The target is a DUF7392 domain-containing protein from Arachis: MACCCVPLNNNKNTLDVSFFVFKPTFVVVDDEAVVHVLKHFSLSTHTLGCLQTSIFRSIHGNMIIWYGAWQKRSNKEKEQLITTLKSMINNISSMTTLVEYTFLEAYAGESRDGSSTAKFSNGDIISIHSAATTSGDLNDLCYAVLAIFRSRFDKIEGATAGLCLKAQSRPGVVCMHVWKSLHFCYSYILNSDHRNWMMPYLERFSLEMKYDIFRVVYVSDADNLVKHSYVSPHQMLQNGKENMQKQVL

The starting binder was a nanobody: QVQLVESGGGLVQAGGSLRLSCAASGFIPNGPAWAWYRQAPGKQRELVAAIVFGNYLLYADFVKGRFTISRGNAKNTVYLQMNSLSVEDTAVYYCATHVFNPWFIYKEYWGQGTQVTVSS

Predicted starting complex, target first:
Amino acid sequence: MACCCVPLNNNKNTLDVSFFVFKPTFVVVDDEAVVHVLKHFSLSTHTLGCLQTSIFRSIHGNMIIWYGAWQKRSNKEKEQLITTLKSMINNISSMTTLVEYTFLEAYAGESRDGSSTAKFSNGDIISIHSAATTSGDLNDLCYAVLAIFRSRFDKIEGATAGLCLKAQSRPGVVCMHVWKSLHFCYSYILNSDHRNWMMPYLERFSLEMKYDIFRVVYVSDADNLVKHSYVSPHQMLQNGKENMQKQVL
Amino acid sequence: QVQLVESGGGLVQAGGSLRLSCAASGFIPNGPAWAWYRQAPGKQRELVAAIVFGNYLLYADFVKGRFTISRGNAKNTVYLQMNSLSVEDTAVYYCATHVFNPWFIYKEYWGQGTQVTVSS
């Protein structure tokens, strides 16, 4: 199975990451049906510059996150993209309701295997902790969260990767961890001292905090996404028809 | 508003057994994790056992099969059955409820604690 790979190094062409949070529109709508609809939605985004997609299903509730990794683009083009995505989301509103969305970029992270990427694939456990401030500077919040991450990640048993992502539109940070199992994730959460560890860094902010645990239930095939989106400039002018027809999947 | 009350602590000889109970009064939101913690004099509070959403069981390594966490049937009650107790199990035991309000507010509720003393 394919995996999503988030670059961790300080290169200058980092990807945009998106989290779109959904709920079933009606109580009777099965979470599996929502996942199926979002898989089709994922395929529809290939021509919009979406390089990788994934779906995270909440273990504790009915939230479903559609994850996207995107080519960087200008602010004007991003506004156009968001407008298009919202229109497409309206077309599936009978099954899913968009609760919120955000675009983010990774600014820190570590992989336990020492690689320059954080990886996750089908079946992985992901915890997501977000913090939004109404009163503080985003840079200050990012530094506080980075200090927590740097002081604690080596001590978190069973985490295979961790990421700090900063929001692009409002002051907020998302911390994401990939876990070996629910056992390790629950052990970390239920160890009562982890909140006390965060307090010295975060107490000066007025924060709205969110937290949930997810299972990865879908990861796009990165090779298929690239083939669907890419046509060489030369081929586009001369034989784009043939090139596009030969790109399958 | 929400109170957790522990009971069943006391003095017991090494090798003995105790059953702790934790009862909730008031409304607890959906999706709780129920947990038992303990704190010995001069030590930090540590997790003993937990039930996450009624079906995922978690035990600290030092439990080594001696303790069992369980829920009461239709009641807001959890139990900790403690067998083969040793002096090292002497501590104040706390019940806690961790409410995972998905994608929103995380909340905790704690009891006052019940003393368990194991004599040699």
């Amino acid at each position: 199975m394919a995996c999503c790979c988030v670059p961790l190094n300080n290169n200058k062409n980092t990807l945009d990451v998106s989290f779109f949070v959904f709920k079933p529109t009606f109580v009777v709508v099965d979470d599996e049906a929502v996942v199926h609809v979002l898989k089709h939605f994922s395929l529809s985004t290939h021509t919009l510059g979406c390089l990788q997609t994934s779906i995270f299903r909440s273990i504790h509730g009915n939230m479903i996150i559609w994850y996207g990794a995107w080519q960087k683009r200008s602010n004007k083009e991003k506004e156009q993209l968001i407008t298009t995505l919202k229109s497409m989301i309206n077309n599936i509103s009978s099954m899913t309701t968009l609760v919120e969305y955000t675009f983010l970029e990774a600014y820190a992270g570590e992989s336990r295997d020492g690689s320059s990427t954080a990886k996750f694939s089908n079946g992985d456990i992901i915890s997501i902790h977000s913090a939004a401030t109404t009163s503080g500077d985003l840079n200050d919040l990012c530094y506080a969260v980075l200090a927590i991450f740097r002081s604690r990640f080596d001590k978190i048993e069973g985490a295979t990767a961790g990421l700090c992502l900063k929001a692009q539109s409002r002051p907020g940070v998302v911390c994401m961890h990939v876990w070996k199992s629910l056992h390790f994730c629950y052990s970390y959460i239920l160890n009562s001292d982890h909140r006390n560890w965060m307090m010295p860094y975060l107490e000066r902010f007025s924060l709205e905090m969110k937290y949930d645990i997810f299972r990865v239930v879908y990861v796009s095939d990165a090779d298929n996404l690239v083939k669907h989106s890419y046509v060489s400039p030369h081929q586009m002018l001369q034989n784009g028809k043939e090139n596009m027809q030969k790109q399958v999947l | 508003q929400v109170q957790l009350v522990e009971s069943g602590g006391g003095l017991v000889q090494a090798g003995g057994s105790l059953r702790l109970s934790c009862a909730a009064s008031g409304f607890i939101p959906n999706g709780p994790a129920w947990a038992w913690y303990r704190q010995a004099p001069g030590k930090q509070r540590e997790l003993v056992a937990a039930i996450v959403f009624g079906n995922y069981l978690l035990y600290a390594d030092f439990v080594k099969g001696r303790f069992t966490i369980s829920r009461g049937n239709a009641k807001n009650t959890v139990y900790l059955q403690m067998n083969s107790l040793s002096v090292e199990d002497t501590a104040v035991y706390y019940c806690a409820t961790h409410v995972f309000n998905p994608w929103f507010i995380y909340k905790e509720y704690w009891g006052q604690g019940t003393q368990v003393t194991v004599s040699s």

Numbering is sequential along each chain. The target site included a helical face carrying Leu182, His183, Tyr186, Leu190 and Arg195, a loop from Ile59 to Met63, and strands bearing Val21, Glu100 and the stretch around Tyr211.

All structures and binding outcomes here were predicted computationally, and none was measured. Each variant was compared with its parent, the best design up to that point.

## Variant 1: positions 58 and 106

Leu58→Ile in CDR2 and Tyr106→Leu in CDR3 had a neutral predicted effect, so the parent stayed. Ile58 kept contact with target Tyr186 but lost His183. Leu106 left target Arg195, while binder Glu108 gained packing there, perhaps compensating.

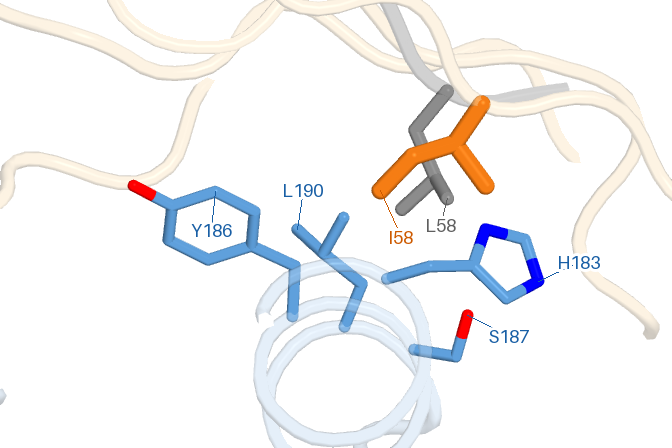
Leu58→Ile, with the old side chain gray, the new one orange, and target His183, Tyr186, Ser187 and Leu190 blue. Each close-up shows one of several predicted models, with close polar atoms joined by dashes; the text counts only contacts that most of the models share.

## Variant 2: positions 53 and 54

The CDR2 swaps Phe53→Pro and Gly54→Glu had a positive predicted effect, and both were carried forward. The pose shifted, and position 53 traded target His60 for Ile59 and Tyr186. Where glycine had lacked a steady partner, Glu54 lay against target Leu182 and formed a salt bridge with Arg215. Charge pairing plausibly helped, although neither swap was tested alone.

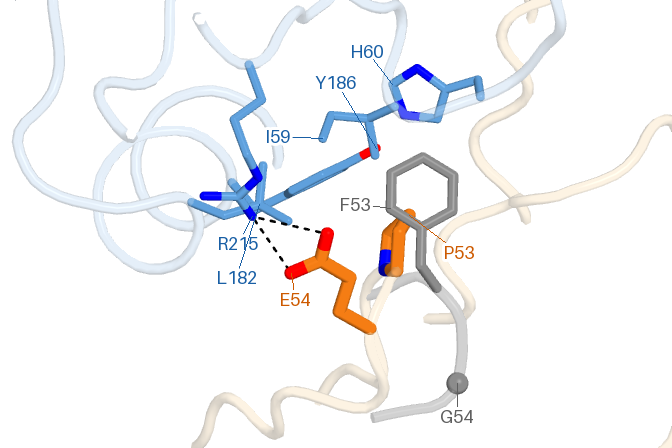
Phe53→Pro and Gly54→Glu near target Ile59, His60, Tyr186 and Arg215, with the old binder overlaid on the new pose.

## Variant 3: positions 52 and 104

For Val52→Leu in CDR2 with Phe104→Leu in CDR3, the predicted effect was negative. Leu52 still met target Tyr186. Phe104 had contacted target Val21, Ile65, Lys210, Asp212 and Phe214, with a backbone hydrogen bond to Tyr211, whereas Leu104 only grazed Met209 to Tyr211. The lost bond or an accompanying shift in pose may have contributed. Neither swap was kept.

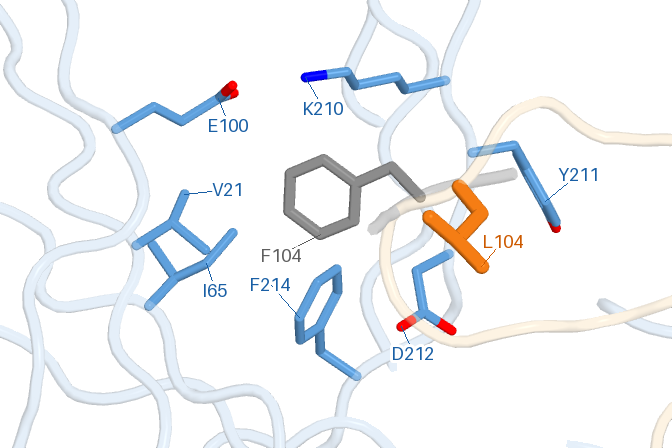
Phe104→Leu near target Val21, Ile65, Tyr211 and Phe214.

## Variant 4: positions 100 and 106

Phe100→Asn and Tyr106→Asp, both in CDR3, gave a negative prediction and were dropped. The small, polar Asn100 retained target His60 but lost Tyr186 and Tyr211 to Ile213. Asp106 replaced a hydrogen bond to target Arg195 with a salt bridge and lost Tyr211. The new charge pair apparently could not make up for the missing packing.

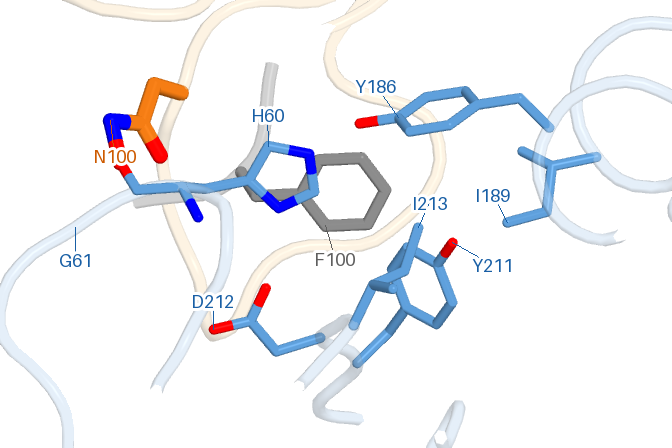
Phe100→Asn among target His60, Tyr186, Tyr211 and Ile213.

## Variant 5: positions 33 and 58

Combining Ala33→Tyr in CDR1 with Leu58→Ile had a negative predicted effect, leaving the parent in place. Tyr33 reached target Leu190 as well as Tyr186, and Ile58 preserved contact with His183 and Tyr186. Binder Phe100 lost target Ile213, but these contacts do not clearly explain the decline.

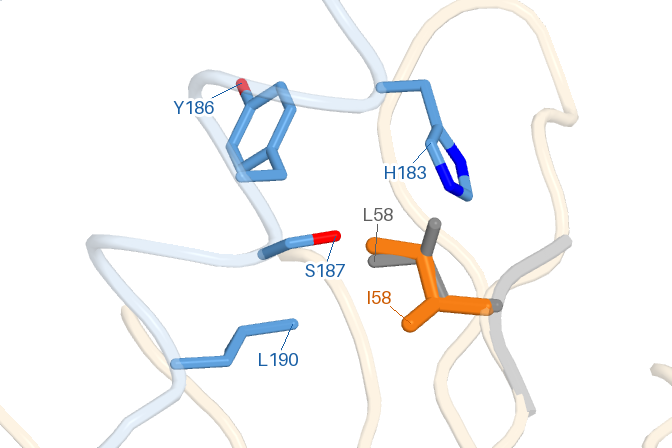
Leu58→Ile beside target His183 and Tyr186.

## Variant 6: position 104

The predicted effect of Phe104→Gly alone was positive, and this variant became the parent. The ring's contacts disappeared, but the backbone hydrogen bond to target Tyr211 survived. Binder Pro102 gained target His60 and Gly61, and binder Trp103 gained Val21, although Glu108 lost its salt bridge to target Arg195. Small, flexible glycine may have let its neighbours settle more closely.

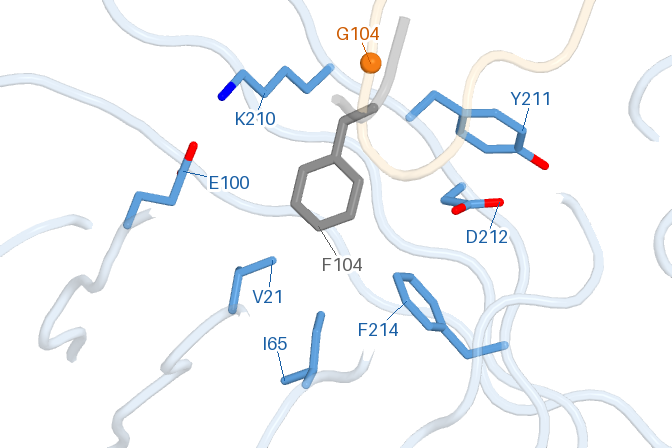
Phe104→Gly with target Val21, Lys210, Tyr211 and Asp212.

## Variant 7: positions 58 and 98

Leu58→Ile with His98→Phe in CDR3 left predicted binding about the same, and neither was retained. Ile58 exchanged target His183 for Ser187 while staying against Tyr186. Phe98 covered target Leu190 as histidine had, consistent with one ring standing in for another.

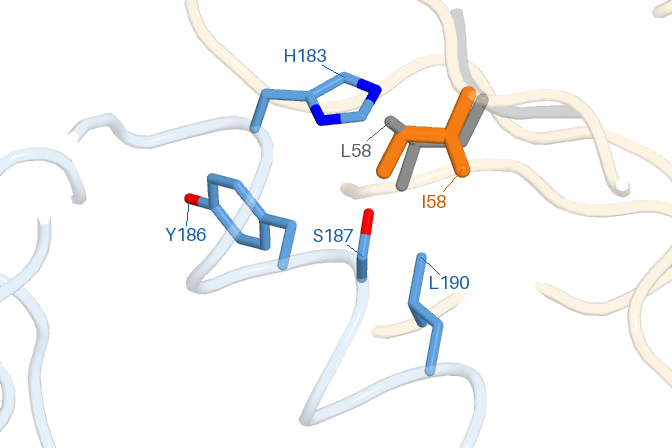
Leu58→Ile alongside target His183, Tyr186 and Ser187.

## Variant 8: positions 100 and 108

The CDR3 pair Phe100→Leu and Glu108→Asp had a strongly negative predicted effect and was discarded. Leu100 kept target His60 and Tyr211 and gained Asp212, but lost Tyr186 and Ile189. Asp108 formed a salt bridge with target Arg195, which glutamate had only brushed, and binder Pro102 lost target Met63. Reduced hydrophobic packing may have mattered, but the cost cannot be assigned to either swap.

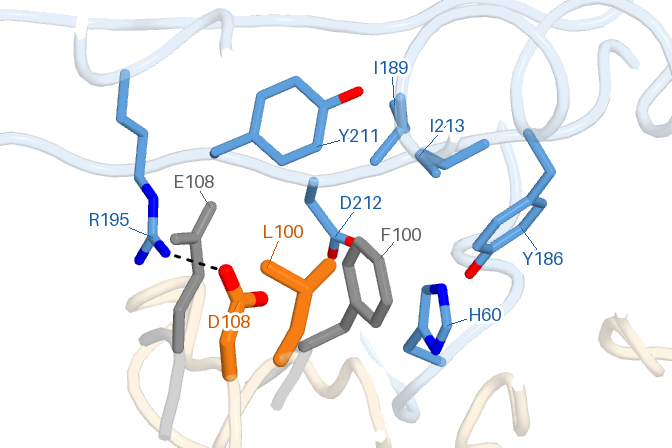
Phe100→Leu and Glu108→Asp with target His60, Tyr186, Arg195 and Tyr211.

## Variant 9: positions 100 and 104

When Phe100→Leu came with Gly104→His, the predicted effect was negative and the parent remained. Leu100 lost target Ile189 but held His60, Tyr186 and Tyr211. His104 preserved the backbone bond to target Tyr211. Such similar contacts explain little, though losing either the flat ring or glycine's flexibility could have hurt.

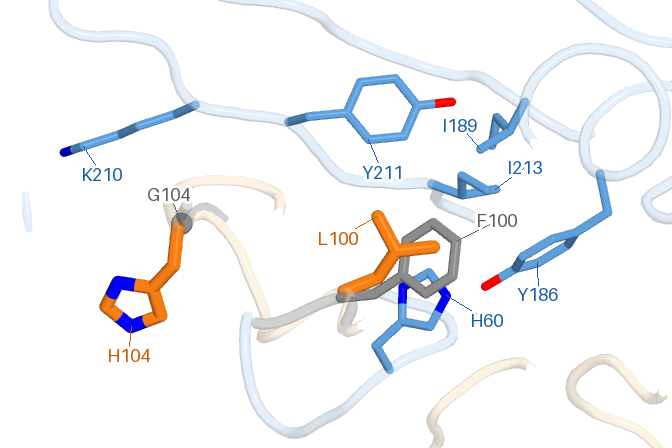
Phe100→Leu and Gly104→His near target His60, Ile189 and Tyr211.

## Variant 10: position 106

Tyr106→Val was predicted to be neutral and was not adopted. The shorter side chain kept target Tyr211 but no longer reached Ile189 or Arg195. Binder Glu108 regained its salt bridge and framework Arg45 gained a hydrogen bond to target Ser192, possibly offsetting the loss.

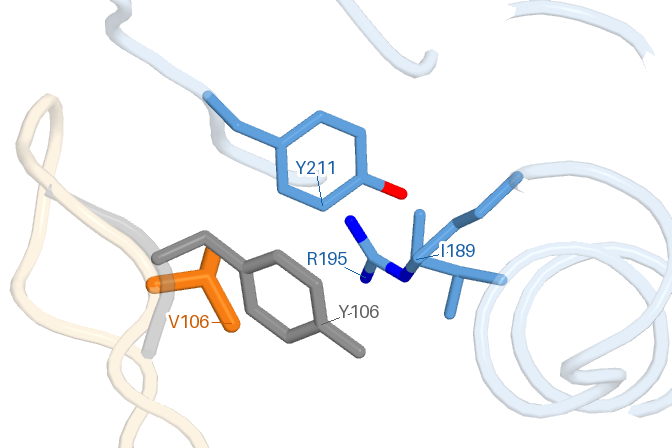
Tyr106→Val beside target Ile189, Arg195 and Tyr211.

## Variant 11: positions 54 and 100

Glu54→Trp with Phe100→Asn produced a large negative predicted effect, and both were dropped. Trp54 gave up the salt bridge to target Arg215 for packing and a hydrogen bond at Ile59. Asn100 bonded to the backbone of target Tyr211 but lost Tyr186 and Ile189. The new bonds seemed a poor exchange for a charge pair and aromatic packing.

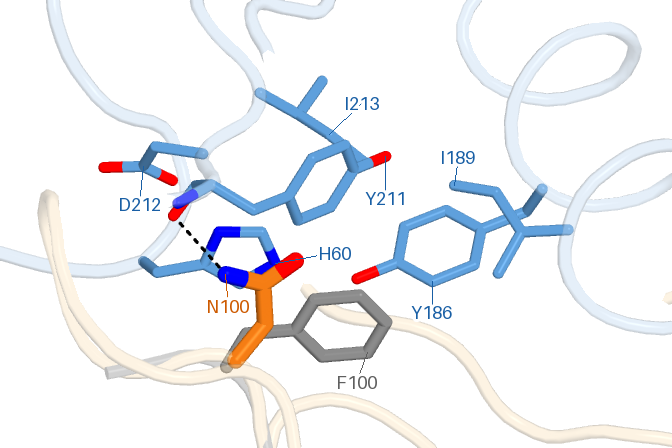
Phe100→Asn with target His60, Tyr186, Ile189 and Tyr211.

## Variant 12: positions 50 and 103

For Ala50→Tyr in CDR2 and Trp103→Arg in CDR3, the prediction was strongly negative, so the parent stood. Alanine had just skimmed target Leu190, whereas Tyr50 lay against it and Tyr186 and bonded to the His183 backbone.

Trp103 had nestled among target Val21, Met63, Ile128, Ser130, Lys210 and Phe214, with hydrogen bonds to Glu100 and Asp212. Arg103 merely grazed Lys210, and the pose shifted. A charged side chain probably suited this largely hydrophobic pocket poorly, though added bulk at binder position 50 may also have contributed.

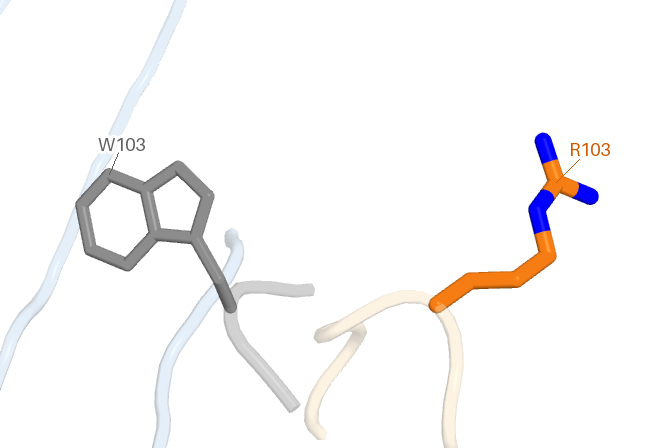
Trp103→Arg, with the old binder overlaid on the new pose.

## Variant 13: positions 56 and 98

Tyr56→Val in CDR2 and His98→Tyr together had a positive predicted effect, giving a new parent. Val56 still contacted target Leu182 and His183, and Tyr98 still covered Leu190, so both offered nonpolar surface to a leucine. Binder Glu108 recovered its salt bridge with target Arg195, but that had also happened in neutral variant 10. The contacts leave the gain unexplained.

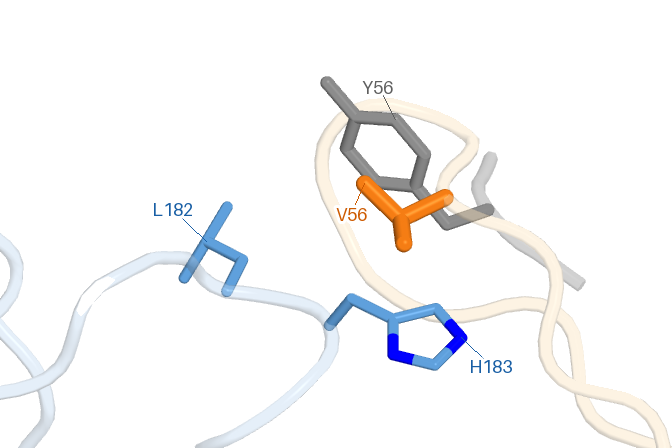
Tyr56→Val next to target Leu182 and His183.

## Variant 14: position 57

Leu57→Thr in CDR2 made no appreciable predicted difference and was not kept. Both residues had only glancing contact with target His183, which may explain why a more polar side chain was tolerated.

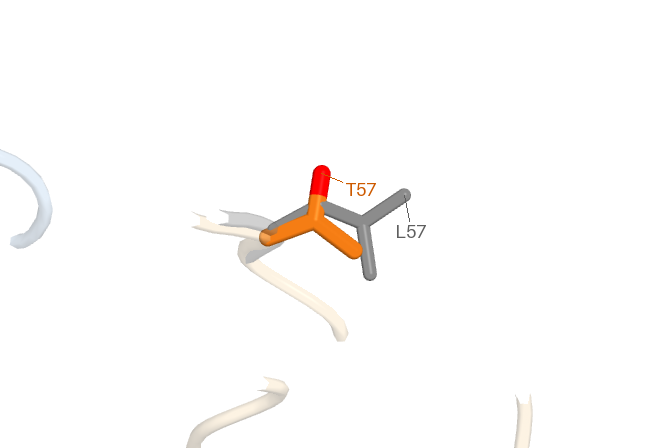
The binder's Leu57→Thr swap in close-up.

## Variant 15: position 52

With Val52→Ala, the predicted effect was neutral and the parent was unchanged. Alanine still reached target Tyr186. Binder Val56, Leu57 and Leu58 gained contacts with target Tyr186, His183 and Leu190 respectively, perhaps compensating for the smaller side chain.

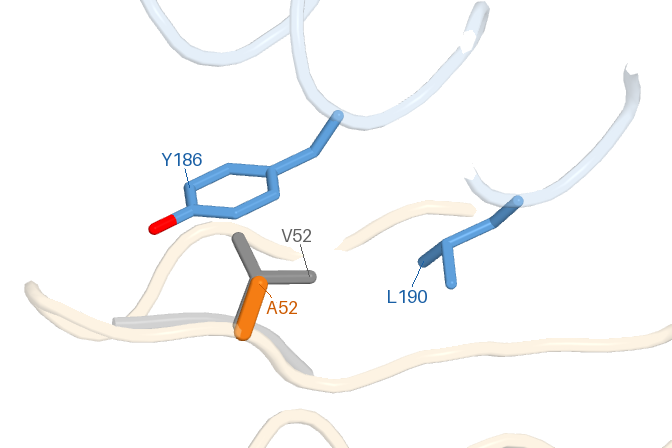
Val52→Ala beside target Tyr186 and Leu190.

## Variant 16: positions 52 and 102

Pairing Val52→Ala with Pro102→Gly in CDR3 gave a neutral prediction, and neither was carried forward. Ala52 kept target Tyr186. Proline had rested against target His60, Gly61 and Met63, while glycine only brushed Met63 and Asp212. New contacts, including binder Trp103 with target Tyr211, may have balanced this loss.

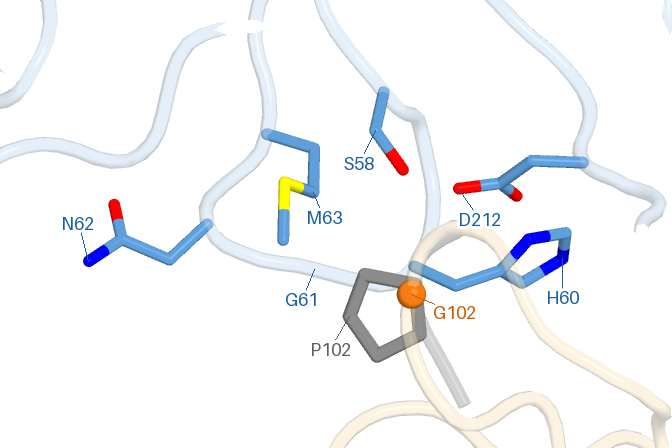
Pro102→Gly near target His60, Gly61, Met63 and Asp212.

## Variant 17: position 100

Phe100→Met had a neutral predicted effect and did not displace the parent. Methionine kept target His60 and Tyr211 and traded Tyr186 for Ile213, while binder Ala33 picked up Tyr186. A long, flexible hydrophobic side chain could apparently substitute for the ring.

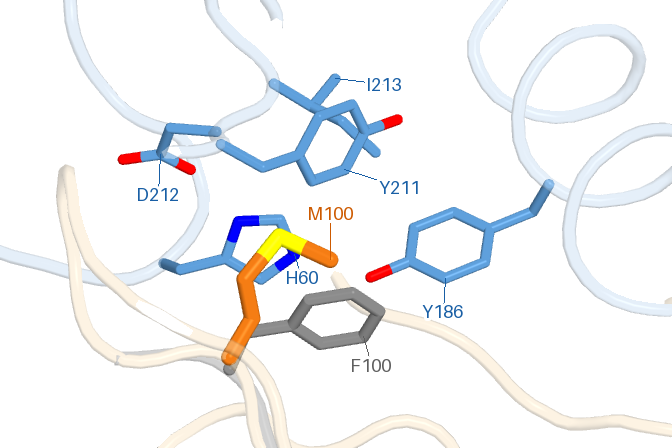
Phe100→Met among target His60, Tyr186, Tyr211 and Ile213.

## What the target wants

Variant 13 was the best overall, with predicted binding far better than at the start. It carried Phe53→Pro, Gly54→Glu, Tyr56→Val, His98→Tyr and Phe104→Gly.

Its sequence was: QVQLVESGGGLVQAGGSLRLSCAASGFIPNGPAWAWYRQAPGKQRELVAAIVPENVLLYADFVKGRFTISRGNAKNTVYLQMNSLSVEDTAVYYCATYVFNPWGIYKEYWGQGTQVTVSS

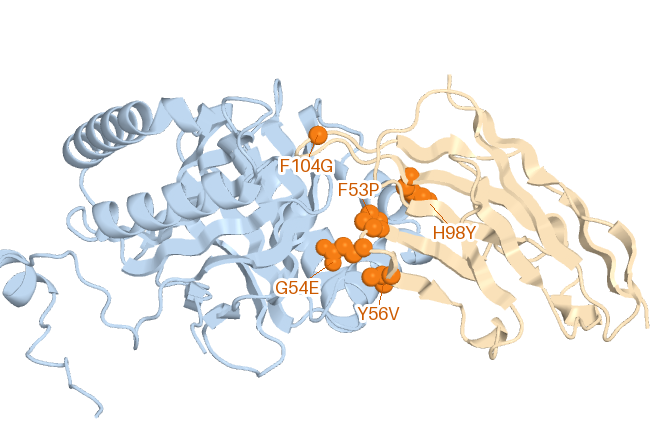
The final complex, with the target pale blue, the binder pale orange and side chains that differ from the start as orange spheres.

The predictions favored a CDR3 with Trp103 filling the pocket around target Val21, Met63 and Phe214, and phenylalanine or methionine at binder position 100 against target His60 and Tyr211. Glycine was preferred at 104, where the backbone bonded to target Tyr211. This was the only improvement traced to a single swap.

In CDR2, the favored combination placed Pro53 against target Ile59 and Tyr186, with acidic Glu54 opposite Arg215. Binder Val52, Val56, Leu58 and Tyr98 covered the target's helical face with nonpolar surface, joined at Leu190 by framework Tyr37 and Leu47. Binder positions 52, 57, 102 and 106 tolerated some smaller residues without a predicted gain.

The predictions argued against asparagine or leucine at binder position 100, arginine at 103, tryptophan at 54, leucine or histidine at 104, and added bulk at 33, 50 or 52, although each warning came from paired swaps. They also favored preserving hydrophobic packing, since a new salt bridge to target Arg195 did not rescue the variants that lost packing at binder position 100.